A protein surface that mixes hydrocarbon side chains with charged groups and exposed backbone poses a chemical problem: a binder has to cover the nonpolar parts without stripping water from polar groups that it cannot pair. The target here is a bacterial DUF2267 domain-containing protein, and the binder is a helical miniprotein of 64 residues. All structures and effects come from comparing computed models of the interface, and none is measured.

Target sequence: MHFEKDVQKTKEFLKDFAQVASLEDIQQANRIVRAVLRVLRRRVAPQEYLDLLAQLPICIKAEGVEGWRLSEFPDKSIRKVKNFIEAVMKEDRGSHKDFGDDPERAKALVKAFFAFLKRHISPGEIEDLADELPEEIKKFVQEA

Starting binder sequence: MFDFNYDLDSREERRKFIIQFLEYLDEFRESSEDSLEKLEELLDMFNEMFGKMGGYDFQKEDDQ

In silico complex, binder last:
Amino acid sequence: MHFEKDVQKTKEFLKDFAQVASLEDIQQANRIVRAVLRVLRRRVAPQEYLDLLAQLPICIKAEGVEGWRLSEFPDKSIRKVKNFIEAVMKEDRGSHKDFGDDPERAKALVKAFFAFLKRHISPGEIEDLADELPEEIKKFVQEA
Amino acid sequence: MFDFNYDLDSREERRKFIIQFLEYLDEFRESSEDSLEKLEELLDMFNEMFGKMGGYDFQKEDDQ
């Protein structure tokens, strides 16, 4: 078992995201990644969310499962990009520190995360993920 | 059936729990949709155990 190697991959994943998104540290990166995953699981079917997690480092995968209840899906209040961003801001444990109560900053960071994610998971998985999202959010993910 | 009888005071046992659960989740990922009730059971068990661990701080793994 390569647990220590996968933990190192998690730290590299978060460090790389923090670098490209100009975040303060890997803790900030982790809060944002966790928040986005927790919102995604409310809008994509369980099988698709599991497919996404399968391509992520072990500690990110564990964070993505934490607190997960299948009754969260589908959260139909998440229809537009605005709703998605508001949900991410509510999920982020340090939202004020991370986003400054500014939805445009949160939107920019979430967009940066999706752009970053495209480099770390297969194009087929990104397409499958986007196809399950409401049209406006789908376009937001595709154009990131 | 998963055996979730782990000693949460042990860092090694916490690692084994996380690894074993995530490996089993991968097996579920490849199964049919008839296992949604099973997935909910697995998530309930995971969340109970993960909560008892206080989450997982992978930054402390570097101190080892």
């Amino acid at each position: 078992m390569h647990f220590e190697k996968d933990v190192q991959k998690t730290k590299e994943f978060l460090k790389d995201f923090a670098q490209v998104a100009s975040l303060e540290d890997i803790q900030q990166a982790n809060r944002i990644v966790r928040a986005v995953l927790r919102v995604l699981r409310r809008r994509v079917a369980p099988q698709e969310y599991l497919d996404l997690l399968a391509q992520l480092p072990i500690c990110i995968k564990a964070e993505g499962v934490e607190g997960w209840r299948l009754s969260e899906f589908p959260d139909k209040s998440i229809r537009k990009v605005k709703n998605f961003i508001e949900a991410v801001m509510k999920e982020d444990r340090g939202s004020h520190k991370d986003f400054g109560d500014d939805p445009e900053r949160a939107k920019a960071l979430v967009k940066a995360f999706f752009a970053f994610l495209k480099r770390h998971i297969s194009p087929g998985e990104i397409e499958d993920l986007a196809d399950e999202l409401p049209e406006e959010i789908k376009k937001f993910v595709q154009e990131a | 059936m998963f055996d979730f009888n782990y000693d949460l005071d042990s860092r090694e046992e916490r690692r084994k729990f996380i690894i074993q659960f995530l490996e089993y989740l991968d097996e579920f990922r490849e199964s049919s949709e008839d296992s949604l009730e099973k997935l909910e059971e697995l998530l309930d068990m995971f969340n109970e155990m993960f909560g008892k661990m206080g989450g997982y701080d992978f930054q402390k793994e570097d101190d080892q």

At the start, binder helix 1 lies against the target's N-terminus and the stretch from L50 to V65. Helix 2 mainly follows target residues V65 to L70, and helix 3 reaches target T10, K11 and C59. Each mutant carries one substitution in the binder and is compared with the template, meaning the best design so far.

I19L, in helix 1, leaves predicted affinity about the same. The isoleucine rests against target M1 and F3, while leucine keeps F3 and exchanges M1 for I58. These side chains are isomers that differ in where they branch, and one nonpolar contact seems to stand in for another. The template keeps I19.

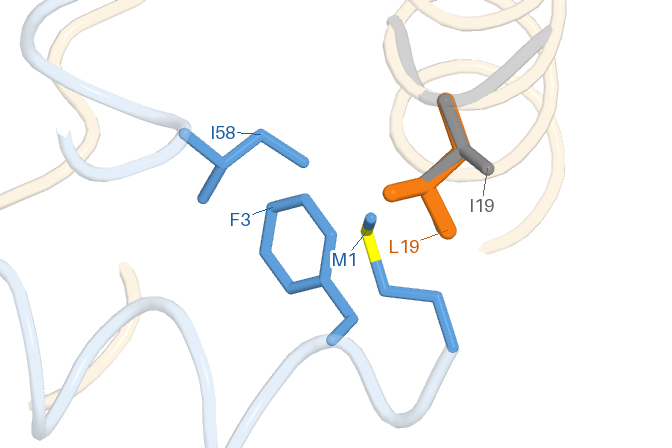
I19L beside target M1, F3 and I58, with the old side chain in gray, the new one in orange and target residues in blue. Here and below, any dashes link polar atoms that lie close in one sampled model; the text goes by what most predictions agree on, which may be fewer bonds.

Shortening an acid in helix 3 with E61D makes no appreciable difference to predicted binding. Glutamate only grazes target F3, and aspartate has no persistent partner, so there is probably little to lose. Elsewhere, binder I19 picks up target I58 and binder F21 loses target V65. E61 stays.

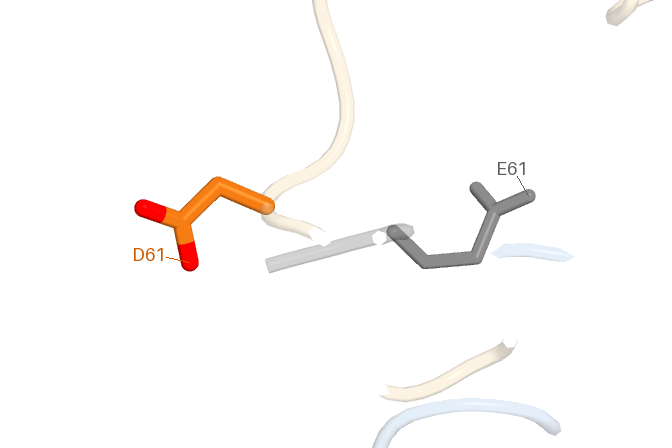
E61D, with the old binder laid onto the new pose and no target residue near enough to draw.

F58Q, also in helix 3, is predicted to be roughly neutral. The phenyl ring lies against target T10 and C59, whereas the polar glutamine makes no lasting contact, and binder F21 again parts from target V65. Removing an aromatic ring from an interface often carries a cost, and the contacts do not explain why none appears here. The template retains F58.

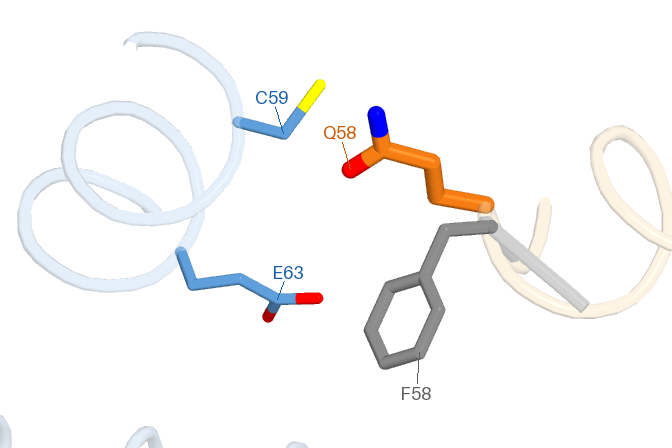
F58Q with target C59 and E63, the old binder superimposed on the new pose.

With D44E in helix 2, predicted affinity holds steady. Aspartate forms a salt bridge with target R69, which the longer glutamate fails to maintain despite its identical charge. Binder I19 gains target I58, and binder F21 loses target V65. Surface salt bridges compete with hydration of both charges, which may be why this one appears dispensable. D44 remains.

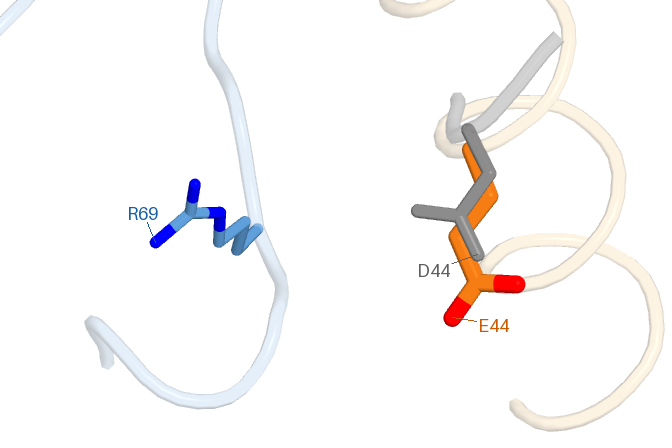
D44E shown with target R69.

The helix 2 substitution N47H has little effect on predicted binding. Asparagine touches target G67 and hydrogen bonds to the backbone of G67 and W68. Histidine preserves the bond to W68 and lays its ring against E66 and G67, while binder F21 loses target V65. Imidazole, like an amide, can donate and accept hydrogen bonds, so both plausibly suit this exposed loop backbone. N47 is kept.

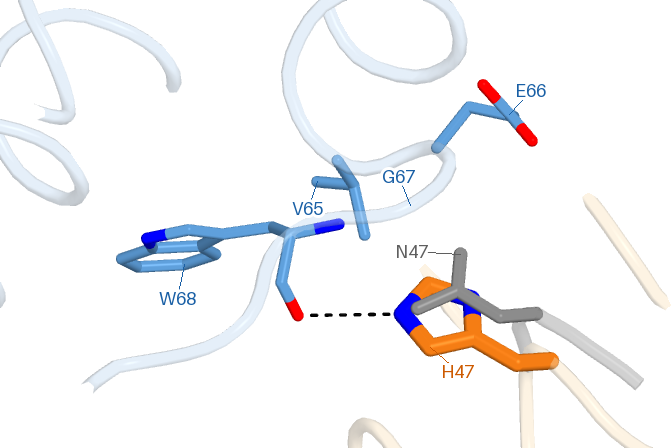
N47H alongside target V65, E66, G67 and W68.

L25E, in helix 1, is predicted to weaken binding. Leucine meets target L50 in a purely hydrocarbon contact. The glutamate mutant cannot be placed reliably on the target, so its contacts are unknown. A reasonable inference is that a carboxylate here would have to shed water beside a nonpolar side chain that offers nothing in return. The template keeps L25.

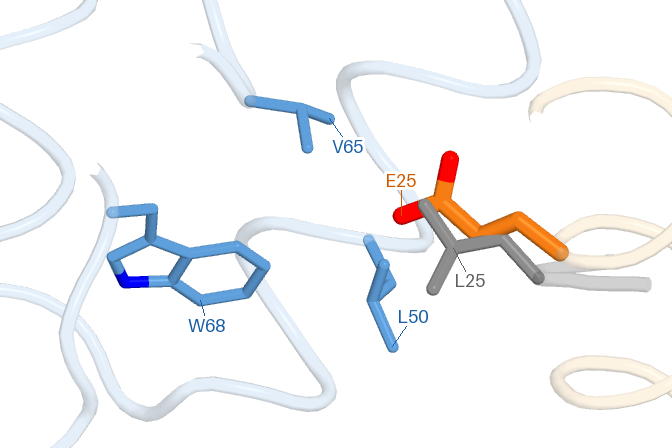
L25E with target L50, V65 and W68.

Predicted affinity decreases with I18N, in the same helix. Isoleucine makes only a glancing contact with target A62, and the mutant yields no trustworthy arrangement of the complex. So small a contact hardly explains the loss. Asparagine is polar and a poorer helix former, so it may disturb the binder's own fold, though that is conjecture. I18 is retained.

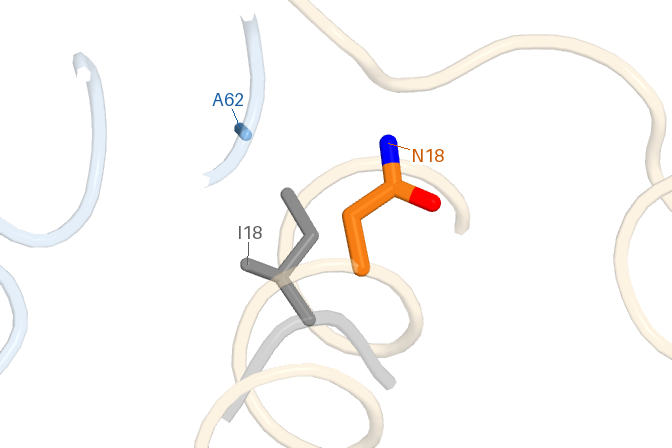
I18N next to target A62.

D62L, in helix 3, is predicted to strengthen binding. Aspartate lies against target K11 and forms a salt bridge with it, while leucine instead reaches target T10, L14 and N30. The contact between binder F21 and target V65 drops out. The likely benefit is that leucine covers nonpolar surface, such as L14 and the methyl group of T10, which a short charged side chain serves poorly. This mutant becomes the template.

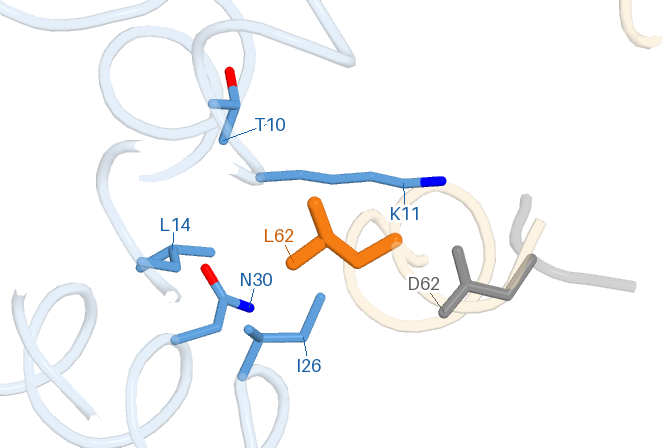
D62L among target T10, K11, L14, I26 and N30, with the old binder overlaid on the new pose.

In the loop after helix 3, D63E leaves predicted affinity essentially unchanged. Aspartate hydrogen bonds to target Q27, whereas glutamate merely brushes K11 and Q27. Binder Q59 also loses its hydrogen bond to target N30. Near the end of the chain, water may replace such bonds at little cost. The template keeps D63.

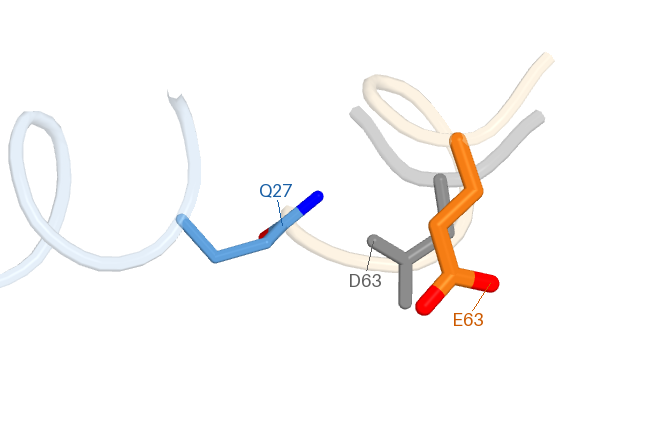
D63E shown with target Q27.

Q59F, in helix 3, is predicted to bind about as well as the template. Glutamine contacts target Q27 and hydrogen bonds to N30. Phenylalanine leans on both residues but cannot make that bond, and binder L62 loses touch with N30. Added surface contact may simply balance what is given up, and Q59 stays.

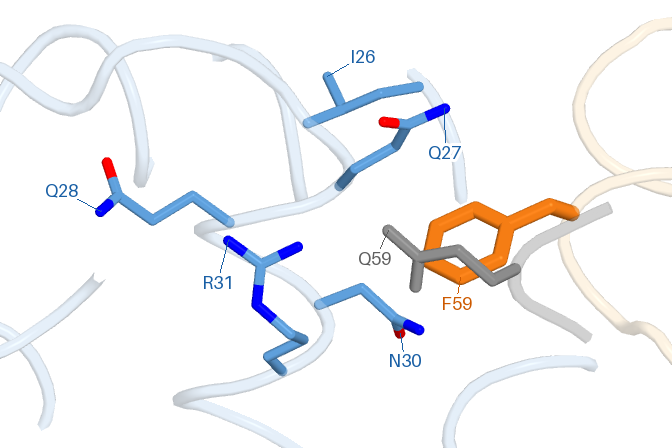
Q59F with target I26, Q27, Q28, N30 and R31.

Enlarging the helix 3 leucine through L62F produces no clear change in predicted affinity. Phenylalanine keeps target T10, L14 and N30 and adds K11, I26 and C59. Meanwhile binder E23 loses target M1, and binder Q59 loses its hydrogen bond to N30. Taken with the aspartate, this suggests that the site rewards nonpolar character and that leucine already supplies enough. L62 is carried forward.

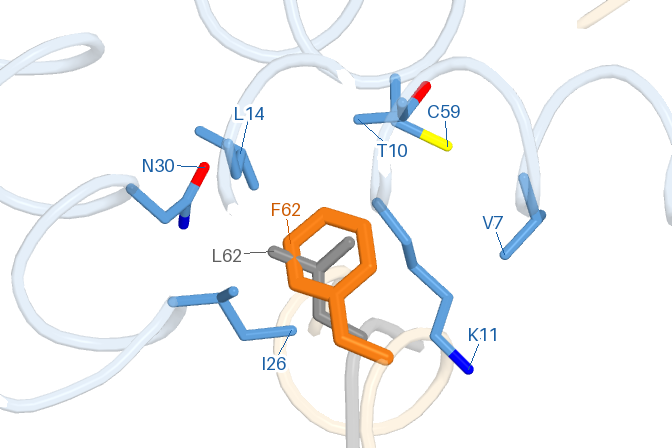
L62F among target V7, T10, K11, L14, I26, N30 and C59.

For F50Y, in helix 2, predicted binding stays level. Either ring rests against target E66, and the added hydroxyl finds no hydrogen bond partner on the target. Binder R29 gains packing against target D51, while binder I19 and E23 lose target M1. The hydroxyl appears tolerated without being useful, so the template is unaltered.

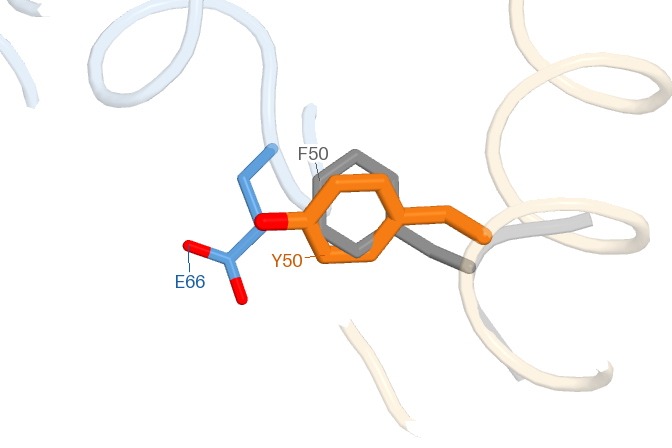
F50Y beside target E66.

Q59L is predicted neither to boost nor to diminish binding appreciably. Like phenylalanine at this helix 3 position, leucine touches target Q27 and N30 and gives up the hydrogen bond to N30. Binder L62 gains a backbone hydrogen bond with target K11 but loses N30. These target amides seem to accept polar and nonpolar neighbours about equally. Q59 remains.

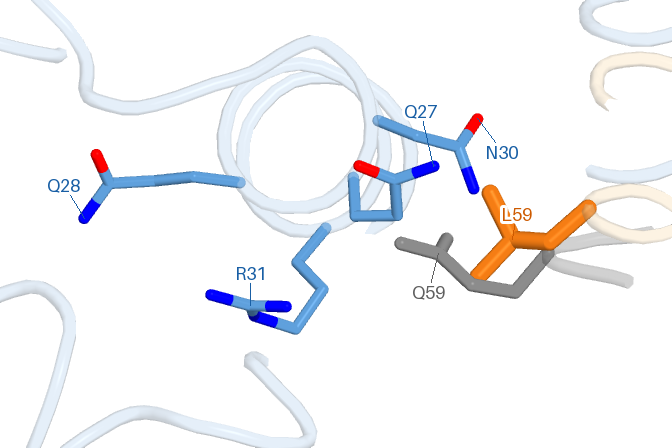
Q59L with target Q27, Q28, N30 and R31.

Trimming a helix 2 side chain with L43V leaves predicted affinity near that of the template. Valine contacts target W68 and L70, just as leucine does. Binder L36 gains target Q47 and binder L39 gains W68, while binder E23 loses target M1. The neighbouring leucines may make up for the smaller side chain. L43 is kept.

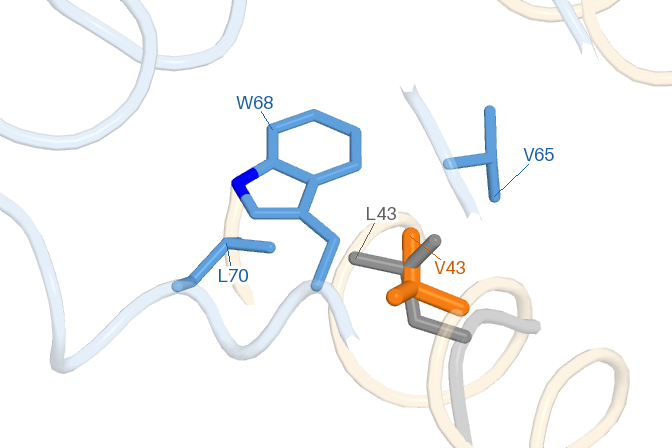
L43V alongside target V65, W68 and L70.

Predicted affinity increases with D34F, in the loop between helices 1 and 2. Aspartate scarcely reaches target Q47, whereas phenylalanine settles against it, and binder D26 gains a contact with target A54. Although glutamine is polar, its methylene groups and flat amide offer surface for a ring to cover, which may account for the gain. F34 joins L62 in the template.

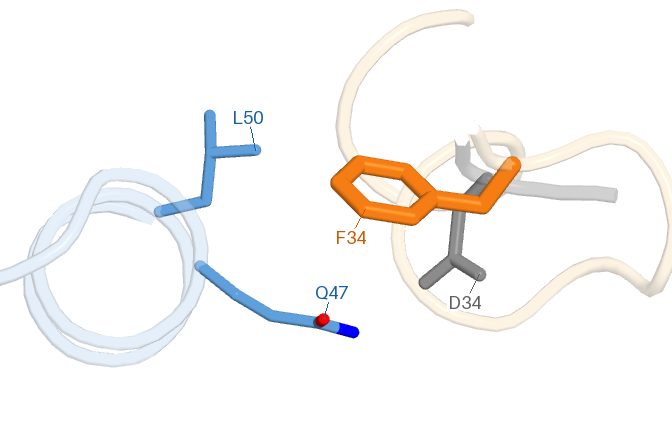
D34F with target Q47 and L50.

F50L, in helix 2, is predicted to boost binding. Leucine contacts target E66, as phenylalanine and tyrosine do, and elsewhere binder L25 loses its contact with the target's own L50. These changes do not explain the improvement. Possibly a smaller aliphatic side chain fits beside the target loop more easily than either ring, or its greater helix propensity steadies helix 2. The substitution enters the template.

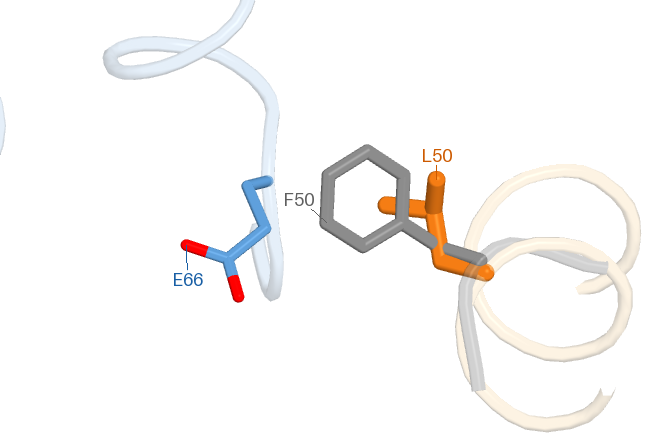
F50L beside target E66.

The best design in the series is D34F+F50L+D62L. Its predicted binding is far stronger than that of the starting binder, and its interface is modelled with confidence.

Final binder sequence: MFDFNYDLDSREERRKFIIQFLEYLDEFRESSEFSLEKLEELLDMFNEMLGKMGGYDFQKELDQ

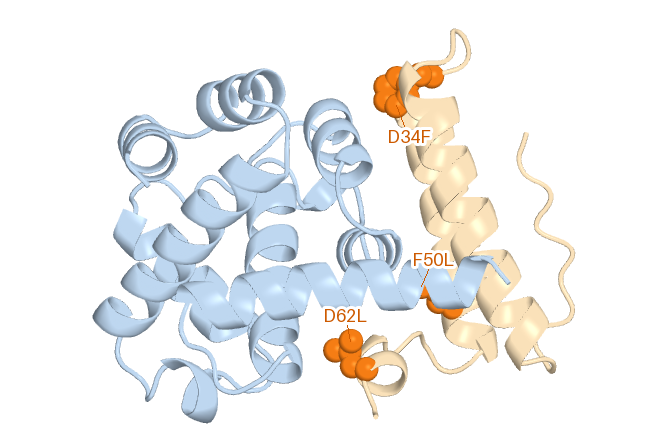
The whole final complex, with the target in pale blue, the binder in pale orange and side chains that differ from the start as orange spheres.

For this target, the predictions favor a broad nonpolar face with a few well-placed polar groups. On binder helix 1, R15 and I19 cover target F3, L22 meets I58, K61, A62 and V65, and L25 lies against V65. On helix 2, binder L36, L39 and L43 gather around target L70, and F46 adjoins V65. Binder N47 hydrogen bonds to the backbone of target G67 and W68, a role histidine can partly fill, while binder D26 and R29 form salt bridges with target K61 and D51, respectively. Several of these positions, including binder L22, D26 and R29, are never varied, so their importance rests on the modelled structure alone.

Around that face, the predictions favor leucine or phenylalanine at binder position 62 against the target's L14 patch, phenylalanine over aspartate at 34 against target Q47, and leucine over an aromatic ring at 50 beside target E66. Binder positions 19 and 43 accept a similar aliphatic residue, and 44, 58, 59, 61 and 63 are largely indifferent to the substitutions tried. The changes to avoid are an acid at binder position 25 and a polar residue such as asparagine at 18, since both are predicted to diminish binding relative to the hydrophobic side chains they replace.